The target is bS6, a protein of the small ribosomal subunit, here from a Latescibacteria bacterium. Its binding site lies mostly on beta strands and a neighboring loop, where aromatic and aliphatic side chains sit among charged ones.

Target sequence: MQRIYEMVVVLDPQLEDEGREAAIGRIKDLLSARGGEVLSVEHWGVRRLAYEIRKRRQGYYILFFFRADGSTIPEFERNLNMDDAVLRHLIIVSEENPTAQEAA

The starting design is a 91-residue minibinder: MTERERVARALARSLADYRAIAEGEDSTRRMRRTMLRMLFARGKALLRVLDGEPAVPPENARLSEEDGRRLLELLPGEDRRAFRAALEAAR

Structure prediction before any mutation:
Amino acid sequence: MQRIYEMVVVLDPQLEDEGREAAIGRIKDLLSARGGEVLSVEHWGVRRLAYEIRKRRQGYYILFFFRADGSTIPEFERNLNMDDAVLRHLIIVSEENPTAQEAA
Amino acid sequence: MTERERVARALARSLADYRAIAEGEDSTRRMRRTMLRMLFARGKALLRVLDGEPAVPPENARLSEEDGRRLLELLPGEDRRAFRAALEAAR
């Protein structure tokens, strides 16, 4: 059944605003294609990485809250791993339930 | 490399992710708490791997005292001290 997840996504810091929005759009599309829904998007901005990833020492961090069926998470993660804009992702089951109406 | 060694490396990487945010400039309480929960949830999943169980996301990010001790024992030196500090921050 559907559950609420928290996800931290680290994007390539060299993306311009349009590239970041495109990556966010792809994430939203991946989730909605499998019956999921992004509930909120919180930008943390450019942050230092603990170690280089693809020669980047920084990344653009975004916190997502989303609803999805747990069975769809493995495929979702595989798609994130193949996305060149996504340097890293971390997903956990959420203990919070942000108000979806506030995502606007 | 043994499974224990693989798990220990994965845990150290997760700890580094947490520290990069938690010890970084301008970190917020939300950011620190989120990354701490990510660290603990990953730790629980890694302990399942050591126990021969499927690596699935845990139901929550809370560590039992036993799980905390098991994770500490996987980490050497400074990483162990940093993880202990993370456990204290969760209190």
């Amino acid at each position: 059944m559907q559950r609420i997840y928290e996800m931290v996504v680290v994007l390539d810091p060299q993306l311009e605003d349009e590239g970041r929005e495109a990556a966010i759009g792809r994430i939203k599309d991946l989730l909605s294609a499998r019956g999921g829904e992004v509930l909120s998007v919180e930008h943390w901005g450019v942050r230092r990485l603990a170690y280089e990833i693809r020669k980047r020492r920084q990344g653009y961090y975004i916190l997502f809250f989303f609803r999805a069926d747990g069975s769809t998470i493995p495929e979702f993660e595989r798609n994130l791993n193949m996305d060149d804009a996504v340097l890293r992702h971390l997903i956990i089951v959420s203990e919070e339930n942000p108000t979806a109406q506030e995502a606007a | 490399m043994t499974e224990r060694e693989r798990v220990a490396r994965a845990l150290a990487r997760s700890l580094a992710d947490y520290r990069a945010i938690a010890e970084g400039e301008d970190s917020t309480r939300r950011m620190r708490r989120t990354m701490l929960r990510m660290l603990f949830a990953r730790g629980k999943a890694l302990l399942r791997v050591l126990d021969g169980e499927p690596a699935v996301p845990p139901e929550n990010a809370r560590l039992s005292e036993e799980d905390g001790r098991r994770l500490l024992e996987l980490l050497p030196g400074e990483d162990r001290r940093a993880f202990r500090a993370a456990l204290e921050a969760a209190r």

All structures and binding outcomes described here come from computed models of the complex, not from measurements.

The binder initially meets the site mainly through two helices. On helix 1, Asp17 forms a salt bridge with target Arg88, and Ile21 rests against target Arg47 and Tyr61. Helix 2 lays Met31, Thr34, Met35 and Met38 across a surface that includes target Val8, Trp44, Leu90 and Ile92, while its Arg30 and Arg37 pair with target Glu42 and Glu6.

Each step makes one mutation in the working design, the best binder so far. Only a mutation that improves on it is carried forward.

## Step 1: Met31 to leucine

What does M31L do in helix 2? It is predicted to weaken binding greatly. Leucine touches target Trp44 and Arg47 just as methionine does, but binder Glu25 and Ala61 lose their backbone hydrogen bonds to the target, even as binder Arg37 gains a salt bridge. The branched side chain may seat the helix differently from flexible methionine.

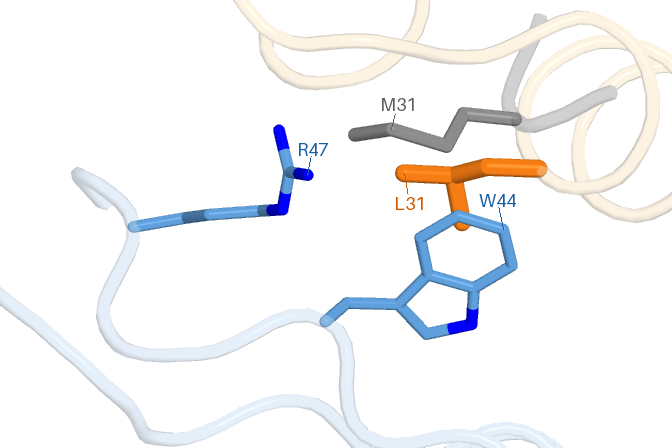
M31L beside target Trp44 and Arg47, with the old side chain in gray, the new one in orange and target residues in blue. In every panel, a dashed line is a polar contact in that particular model; the description keeps to bonds found in a majority of the models.

## Step 2: Ser27 to tyrosine

How does S27Y fare in the loop before helix 2? It underperforms in silico. Both side chains only graze target Arg47, so the large ring adds little interface. Elsewhere, binder Ile21 gains target Trp44 and binder Ala20 leaves target Ala50, a trade that does not clearly explain the decline.

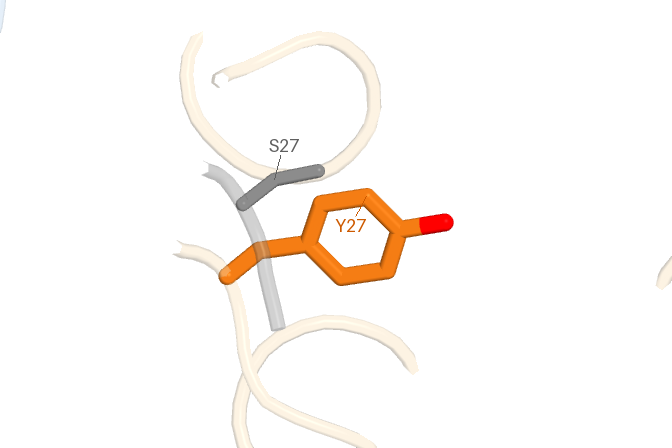
S27Y, with no target residue near enough to be drawn.

## Step 3: Ala16 to valine

What comes of A16V in helix 1? Predicted affinity is higher, and the mutation joins the working design. Alanine hardly reaches target Ala50, whereas valine nestles against target Leu49, Tyr51 and Ile53. The added methyl groups probably bury more of this hydrophobic loop.

Nearby contacts shift too. Hydrogen bonds form from the backbone of binder Ala12 to target Tyr51 and from binder Asp17 to target Tyr61. Binder Arg13 gives up its packing with target Tyr51 but also moves clear of the like charge on target Arg88.

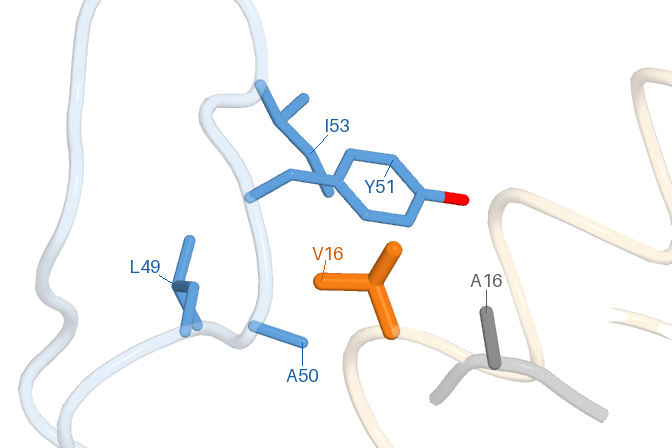
A16V with target Leu49, Ala50, Tyr51 and Ile53.

## Step 4: Arg19 to phenylalanine

Does R19F, one helical turn along, make a difference? It is predicted to diminish binding. Arginine only brushes target Ala50, while phenylalanine reaches target Ile53. However, binder Val16 loses that same partner, and binder Arg13 ends up near target Arg57 and Arg88. The ring seems to displace an existing contact and bring positive charges together.

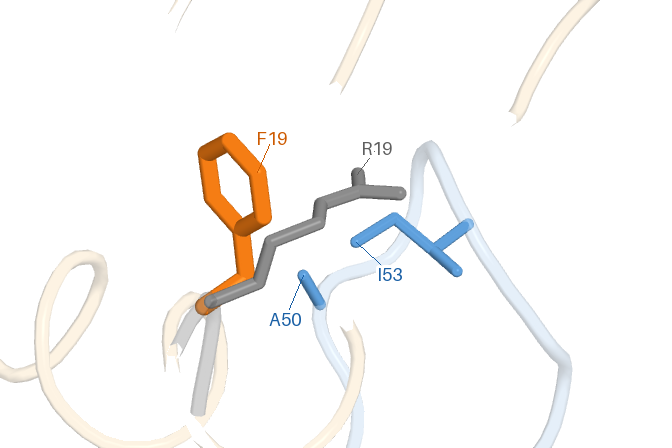
R19F near target Ala50 and Ile53.

## Step 5: Arg62 to tyrosine

What happens with the loop mutation R62Y? Predicted affinity is about the same, so arginine stays. Neither residue keeps a lasting contact with the target, which probably explains why exchanging a charge for a ring matters so little.

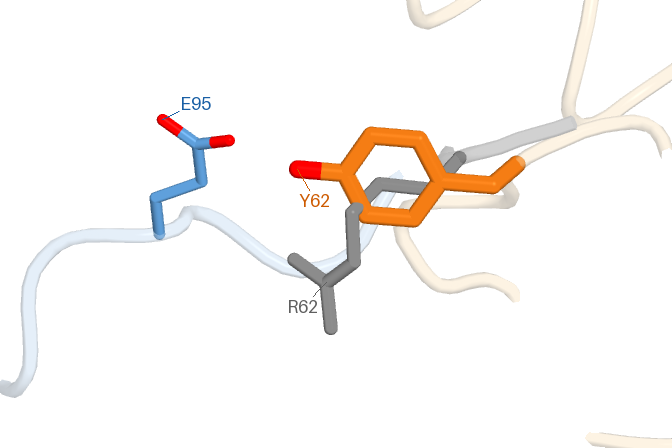
R62Y shown with target Glu95.

## Step 6: Asn60 to glutamine

Does N60Q, in the same loop, change the picture? It performs on a par with the working design in silico and is not kept. Asparagine has no consistent partner here, while the longer glutamine hydrogen-bonds to the backbone of target Val93 and leans on target Glu95. Binder Pro58 also engages target Ile91 and Val93. Why these additions bring no gain is unclear.

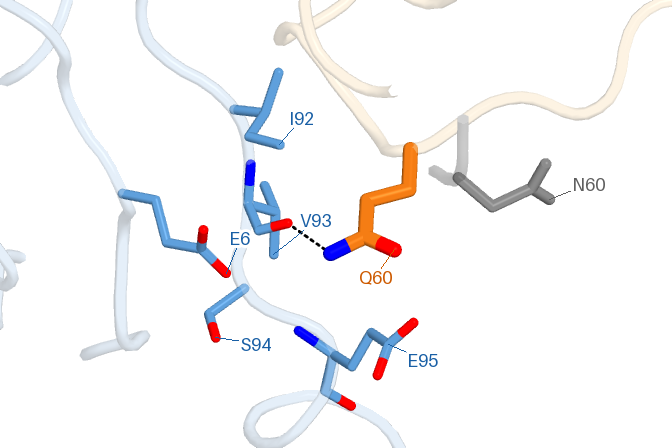
N60Q with target Glu6, Ile92, Val93, Ser94 and Glu95.

## Step 7: Arg42 to glutamine

What follows when R42Q removes a charge from helix 2? Predicted binding is essentially unchanged, and arginine remains. A glancing contact with target His89 gives way to glutamine lying against target Leu90. The positive charge appears dispensable here.

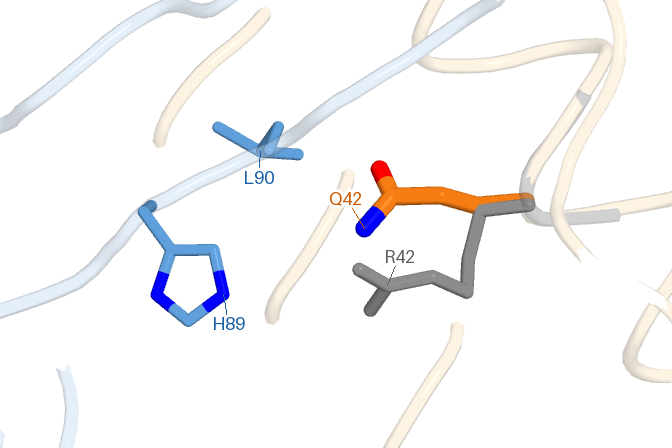
R42Q next to target His89 and Leu90.

## Step 8: Asp79 to leucine

How does helix 4 take D79L? The mutation is predicted to destabilize the complex. Neither residue holds on to the target, yet helix 1 suffers: binder Ala12 loses its hydrogen bond to target Tyr51, and binder Val16 and Ala20 part from target Ile53 and Tyr61, respectively. The effect looks indirect, and its cause is not evident.

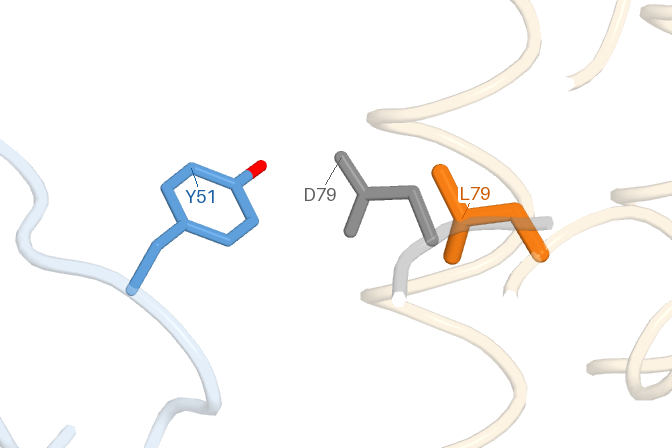
D79L shown with target Tyr51.

## Step 9: Met35 to phenylalanine

What is the effect of M35F in helix 2? Predicted affinity is much lower. In the working design, methionine lies against target Val8 and Trp44. Phenylalanine keeps the first but trades the second for target Tyr61 and Leu90. Binder Ala12 and Val16 also lose contacts with the target loop, suggesting that the rigid ring pushes helix 1 out of position.

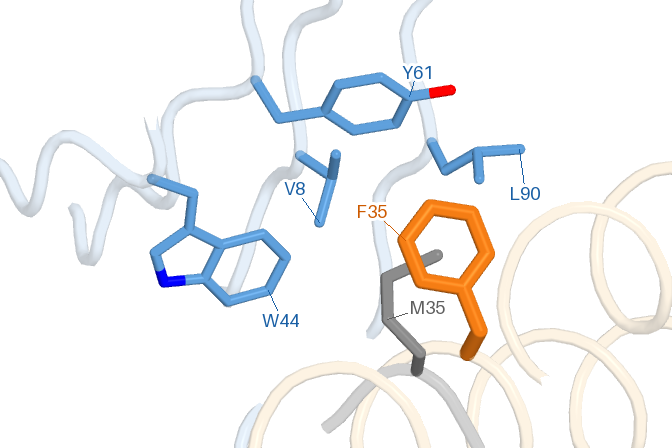
M35F among target Val8, Trp44, Tyr61 and Leu90.

## Step 10: Ile21 to valine

Does trimming a helix 1 side chain with I21V matter? The predicted stability of the complex holds roughly level, and isoleucine stays. Valine still meets target Trp44 and Tyr61, although target Arg47 loses both its packing here and its hydrogen bond with binder Ser27. Covering the aromatic rings may be this position's main job.

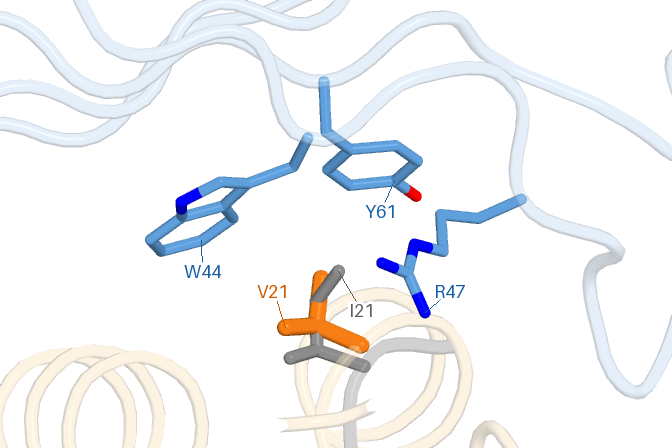
I21V with target Trp44, Arg47 and Tyr61.

## Step 11: Asp79 to alanine

What about D79A, back in helix 4? It leaves predicted affinity about where it was and is not adopted. Like aspartate, alanine makes no persistent target contact. Losing the negative charge is therefore unlikely to explain leucine's result at this position.

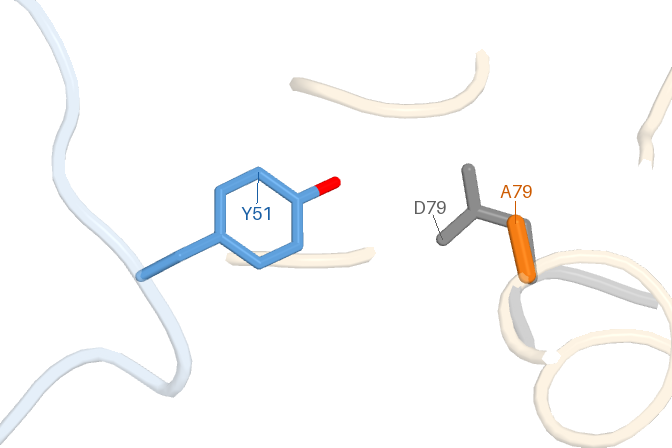
D79A shown with target Tyr51.

## Step 12: Ile21 to aspartate

How does I21D play out in helix 1? It is predicted to destabilize the complex severely. Aspartate touches target Tyr61 and hydrogen-bonds to it, but abandons isoleucine's contacts with target Trp44 and Arg47. Binder Ala12 and Val16 also lose contacts with the target loop. Since valine is tolerated, the likely problem is placing a charge, which is costly to remove from water, on an aromatic surface.

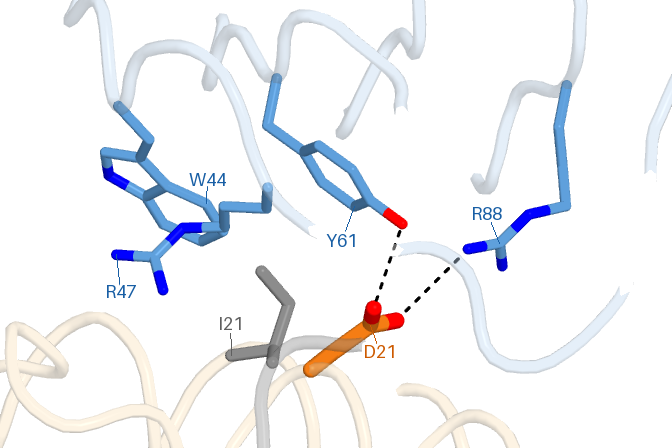
I21D beside target Trp44, Arg47, Tyr61 and Arg88.

## Step 13: Arg37 to proline

Where does R37P, in helix 2, leave the design? Predicted affinity is lower. Arginine forms a salt bridge with target Glu6, lies along target Ile92 and hydrogen-bonds to the backbone of target Val93. Proline keeps only a faint touch on that isoleucine. Lacking a backbone amide hydrogen, it may also disturb the helix.

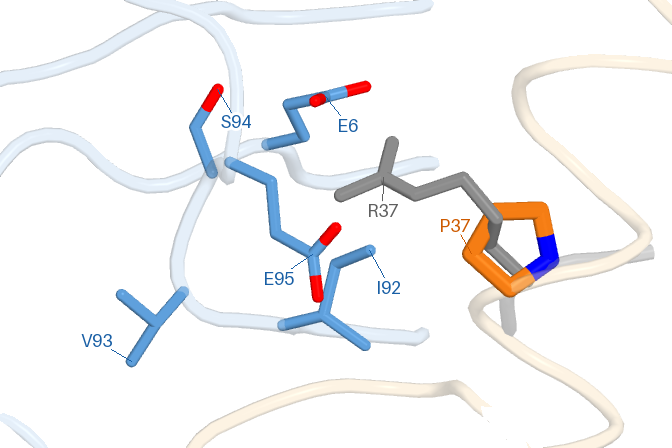
R37P with target Glu6, Ile92, Val93, Ser94 and Glu95.

## Step 14: Ala20 to aspartate

What does A20D bring to helix 1? It is predicted to weaken binding. Alanine sits against target Tyr61, whereas aspartate meets target Leu49 and hydrogen-bonds to the backbone of target Ala50. Meanwhile, binder Val16 loses target Leu49 and Ile53, and binder Ala12 loses its hydrogen bond. The new polar contact apparently cannot repay those losses.

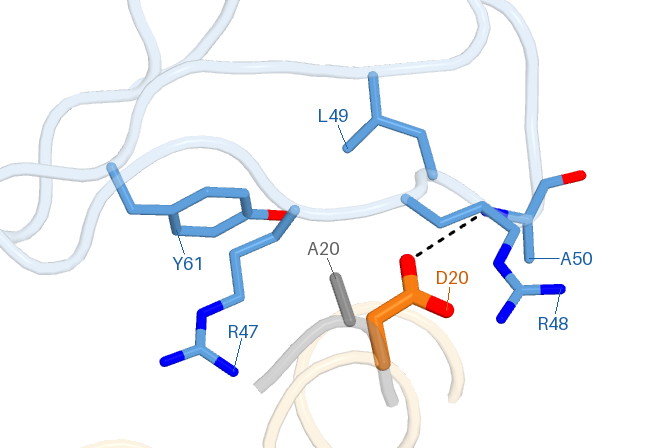
A20D near target Arg47, Arg48, Leu49, Ala50 and Tyr61.

## Step 15: Asp79 to valine

How does D79V in helix 4 compare? It roughly matches the working design in silico, so aspartate stays. Valine just skims target Tyr51, where aspartate has no regular contact, and binder Ala12 loses its hydrogen bond to that tyrosine. That bond alone does not seem decisive.

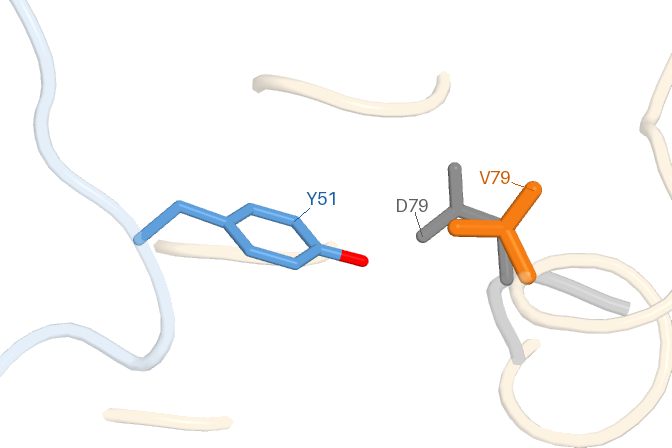
D79V shown with target Tyr51.

## Step 16: Met35 to leucine

What results from M35L in helix 2? It is predicted to diminish binding. Leucine retains target Trp44 but misses target Val8. Elsewhere, binder Asp17 gains target Leu90 and binder Ser27 loses its bond to target Arg47. Phenylalanine and leucine each keep a different part of methionine's footprint, suggesting that a long, flexible chain is best able to span it.

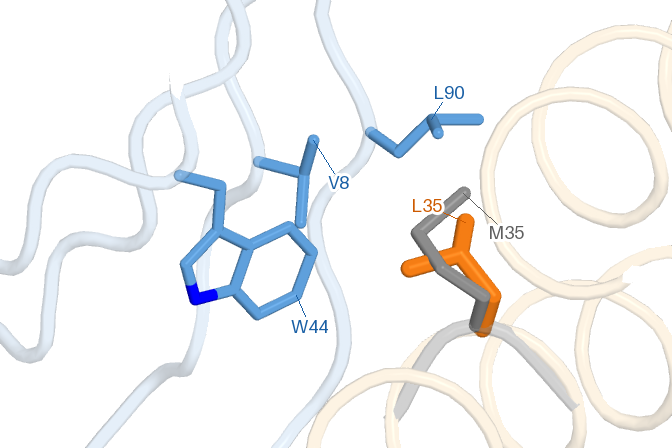
M35L with target Val8, Trp44 and Leu90.

## Step 17: Arg19 to tyrosine

How does helix 1 respond to R19Y? The variant underperforms in silico. In place of arginine's light touch on target Ala50, tyrosine settles against target Tyr51, which loses its contacts with binder Ala12 and Val16. Binder Ala20 also leaves target Tyr61. As with phenylalanine, a ring here seems to compete with its neighbors for the target loop.

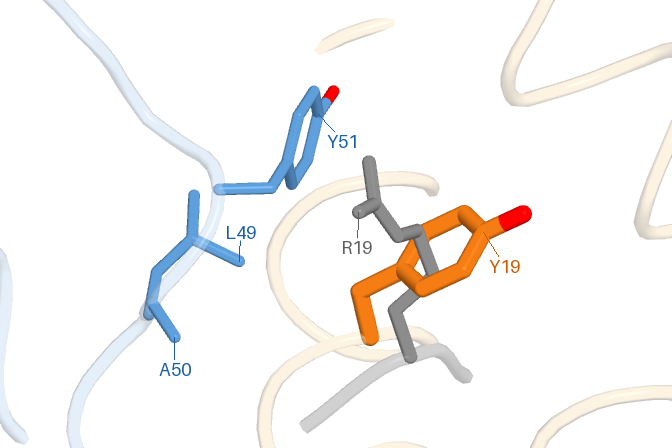
R19Y beside target Leu49, Ala50 and Tyr51.

## Step 18: Arg42 to alanine

Does R42A in helix 2 shift the outcome? Predicted affinity is far lower. Locally, one marginal contact replaces another, target Leu90 for target His89. Helix 1 rearranges, however: despite some new contacts, binder Val16 loses target Leu49 and Ile53, and binder Ala12 loses its hydrogen bond. Given that glutamine is tolerated, a longer side chain may support the binder's shape, though the local contacts cannot establish this.

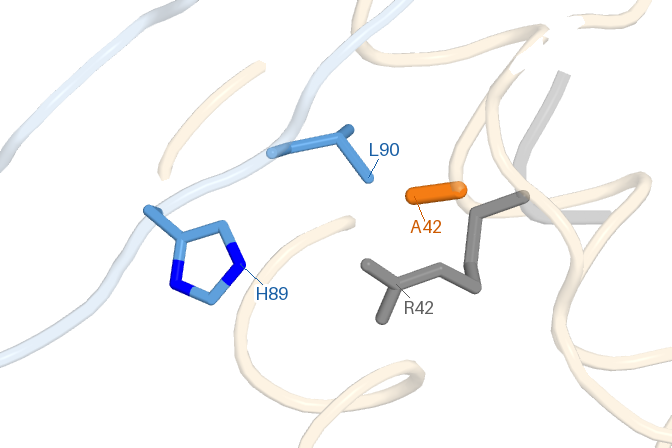
R42A next to target His89 and Leu90.

## Step 19: Pro58 to tyrosine

What does the loop mutation P58Y do? It is predicted to strengthen binding and enters the working design. Proline has no stable hold on the target. Tyrosine fits against target Tyr5, Ile73, Glu77 and Ile91, hydrogen-bonds to that glutamate, and pairs backbone to backbone with target Val93. Binder Asn60 now engages target Ile92, Val93 and Glu95 as well.

Tyrosine plausibly suits this patch by offering a ring to its hydrophobic residues and a hydroxyl to its acid. N60Q produces similar backbone bonds without a predicted gain, which points to the tyrosine side chain as the important addition.

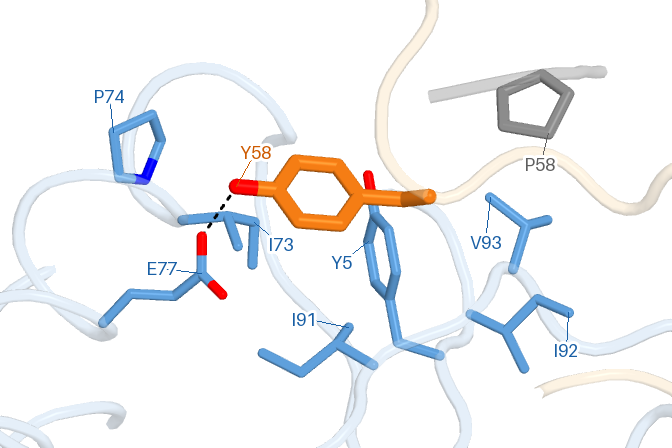
P58Y, with the old binder laid onto the new pose, among target Tyr5, Ile73, Pro74, Glu77, Ile91, Ile92 and Val93.

## What the target favors

The best design overall carries A16V and P58Y. It far outperforms the starting design in silico, and its interface is predicted with confidence.

Final sequence: MTERERVARALARSLVDYRAIAEGEDSTRRMRRTMLRMLFARGKALLRVLDGEPAVPYENARLSEEDGRRLLELLPGEDRRAFRAALEAAR

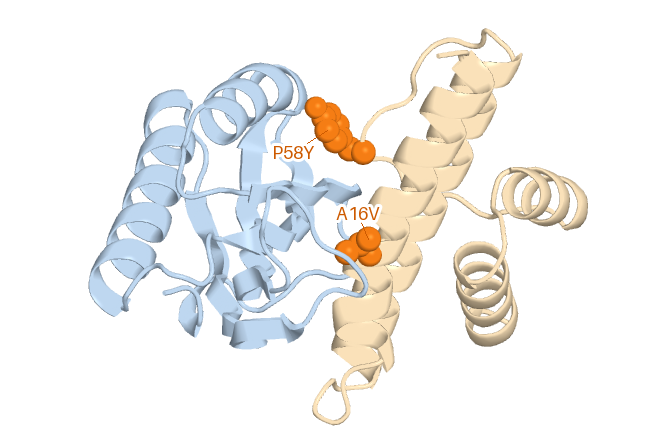
The whole final complex, with the target in pale blue, the binder in pale orange and side chains that differ from the start as orange spheres.

The predictions favor a closely fitted hydrophobic center over target Val8, Trp44 and Tyr61. Methionine does best among the residues tried at binder positions 31 and 35, while position 21 accepts isoleucine or valine. Binder Thr34 and Met38 also cover the target's strands, though neither is varied. Around this center, binder Asp17, Arg30, Arg37 and Glu59 meet opposite charges on target Arg88, Glu42, Glu6 and Arg3. Of these, only position 37 is tested, and with a proline that changes more than charge.

The predicted gains come from reaching unused surface: a compact, branched hydrophobic residue at binder position 16 for target Leu49, Tyr51 and Ile53, and a hydrogen-bonding aromatic at position 58 for the patch around target Ile73 and Glu77.

On the binder, the models disfavor aspartate at 20 or 21, aromatic rings at 19, 27 or 35, leucine at 31, 35 or 79, proline at 37 and alanine at 42. Many of these changes loosen binder Val16 from the target loop, even while making new contacts of their own. The predictions favor side chains that add to the interface while leaving that packing intact.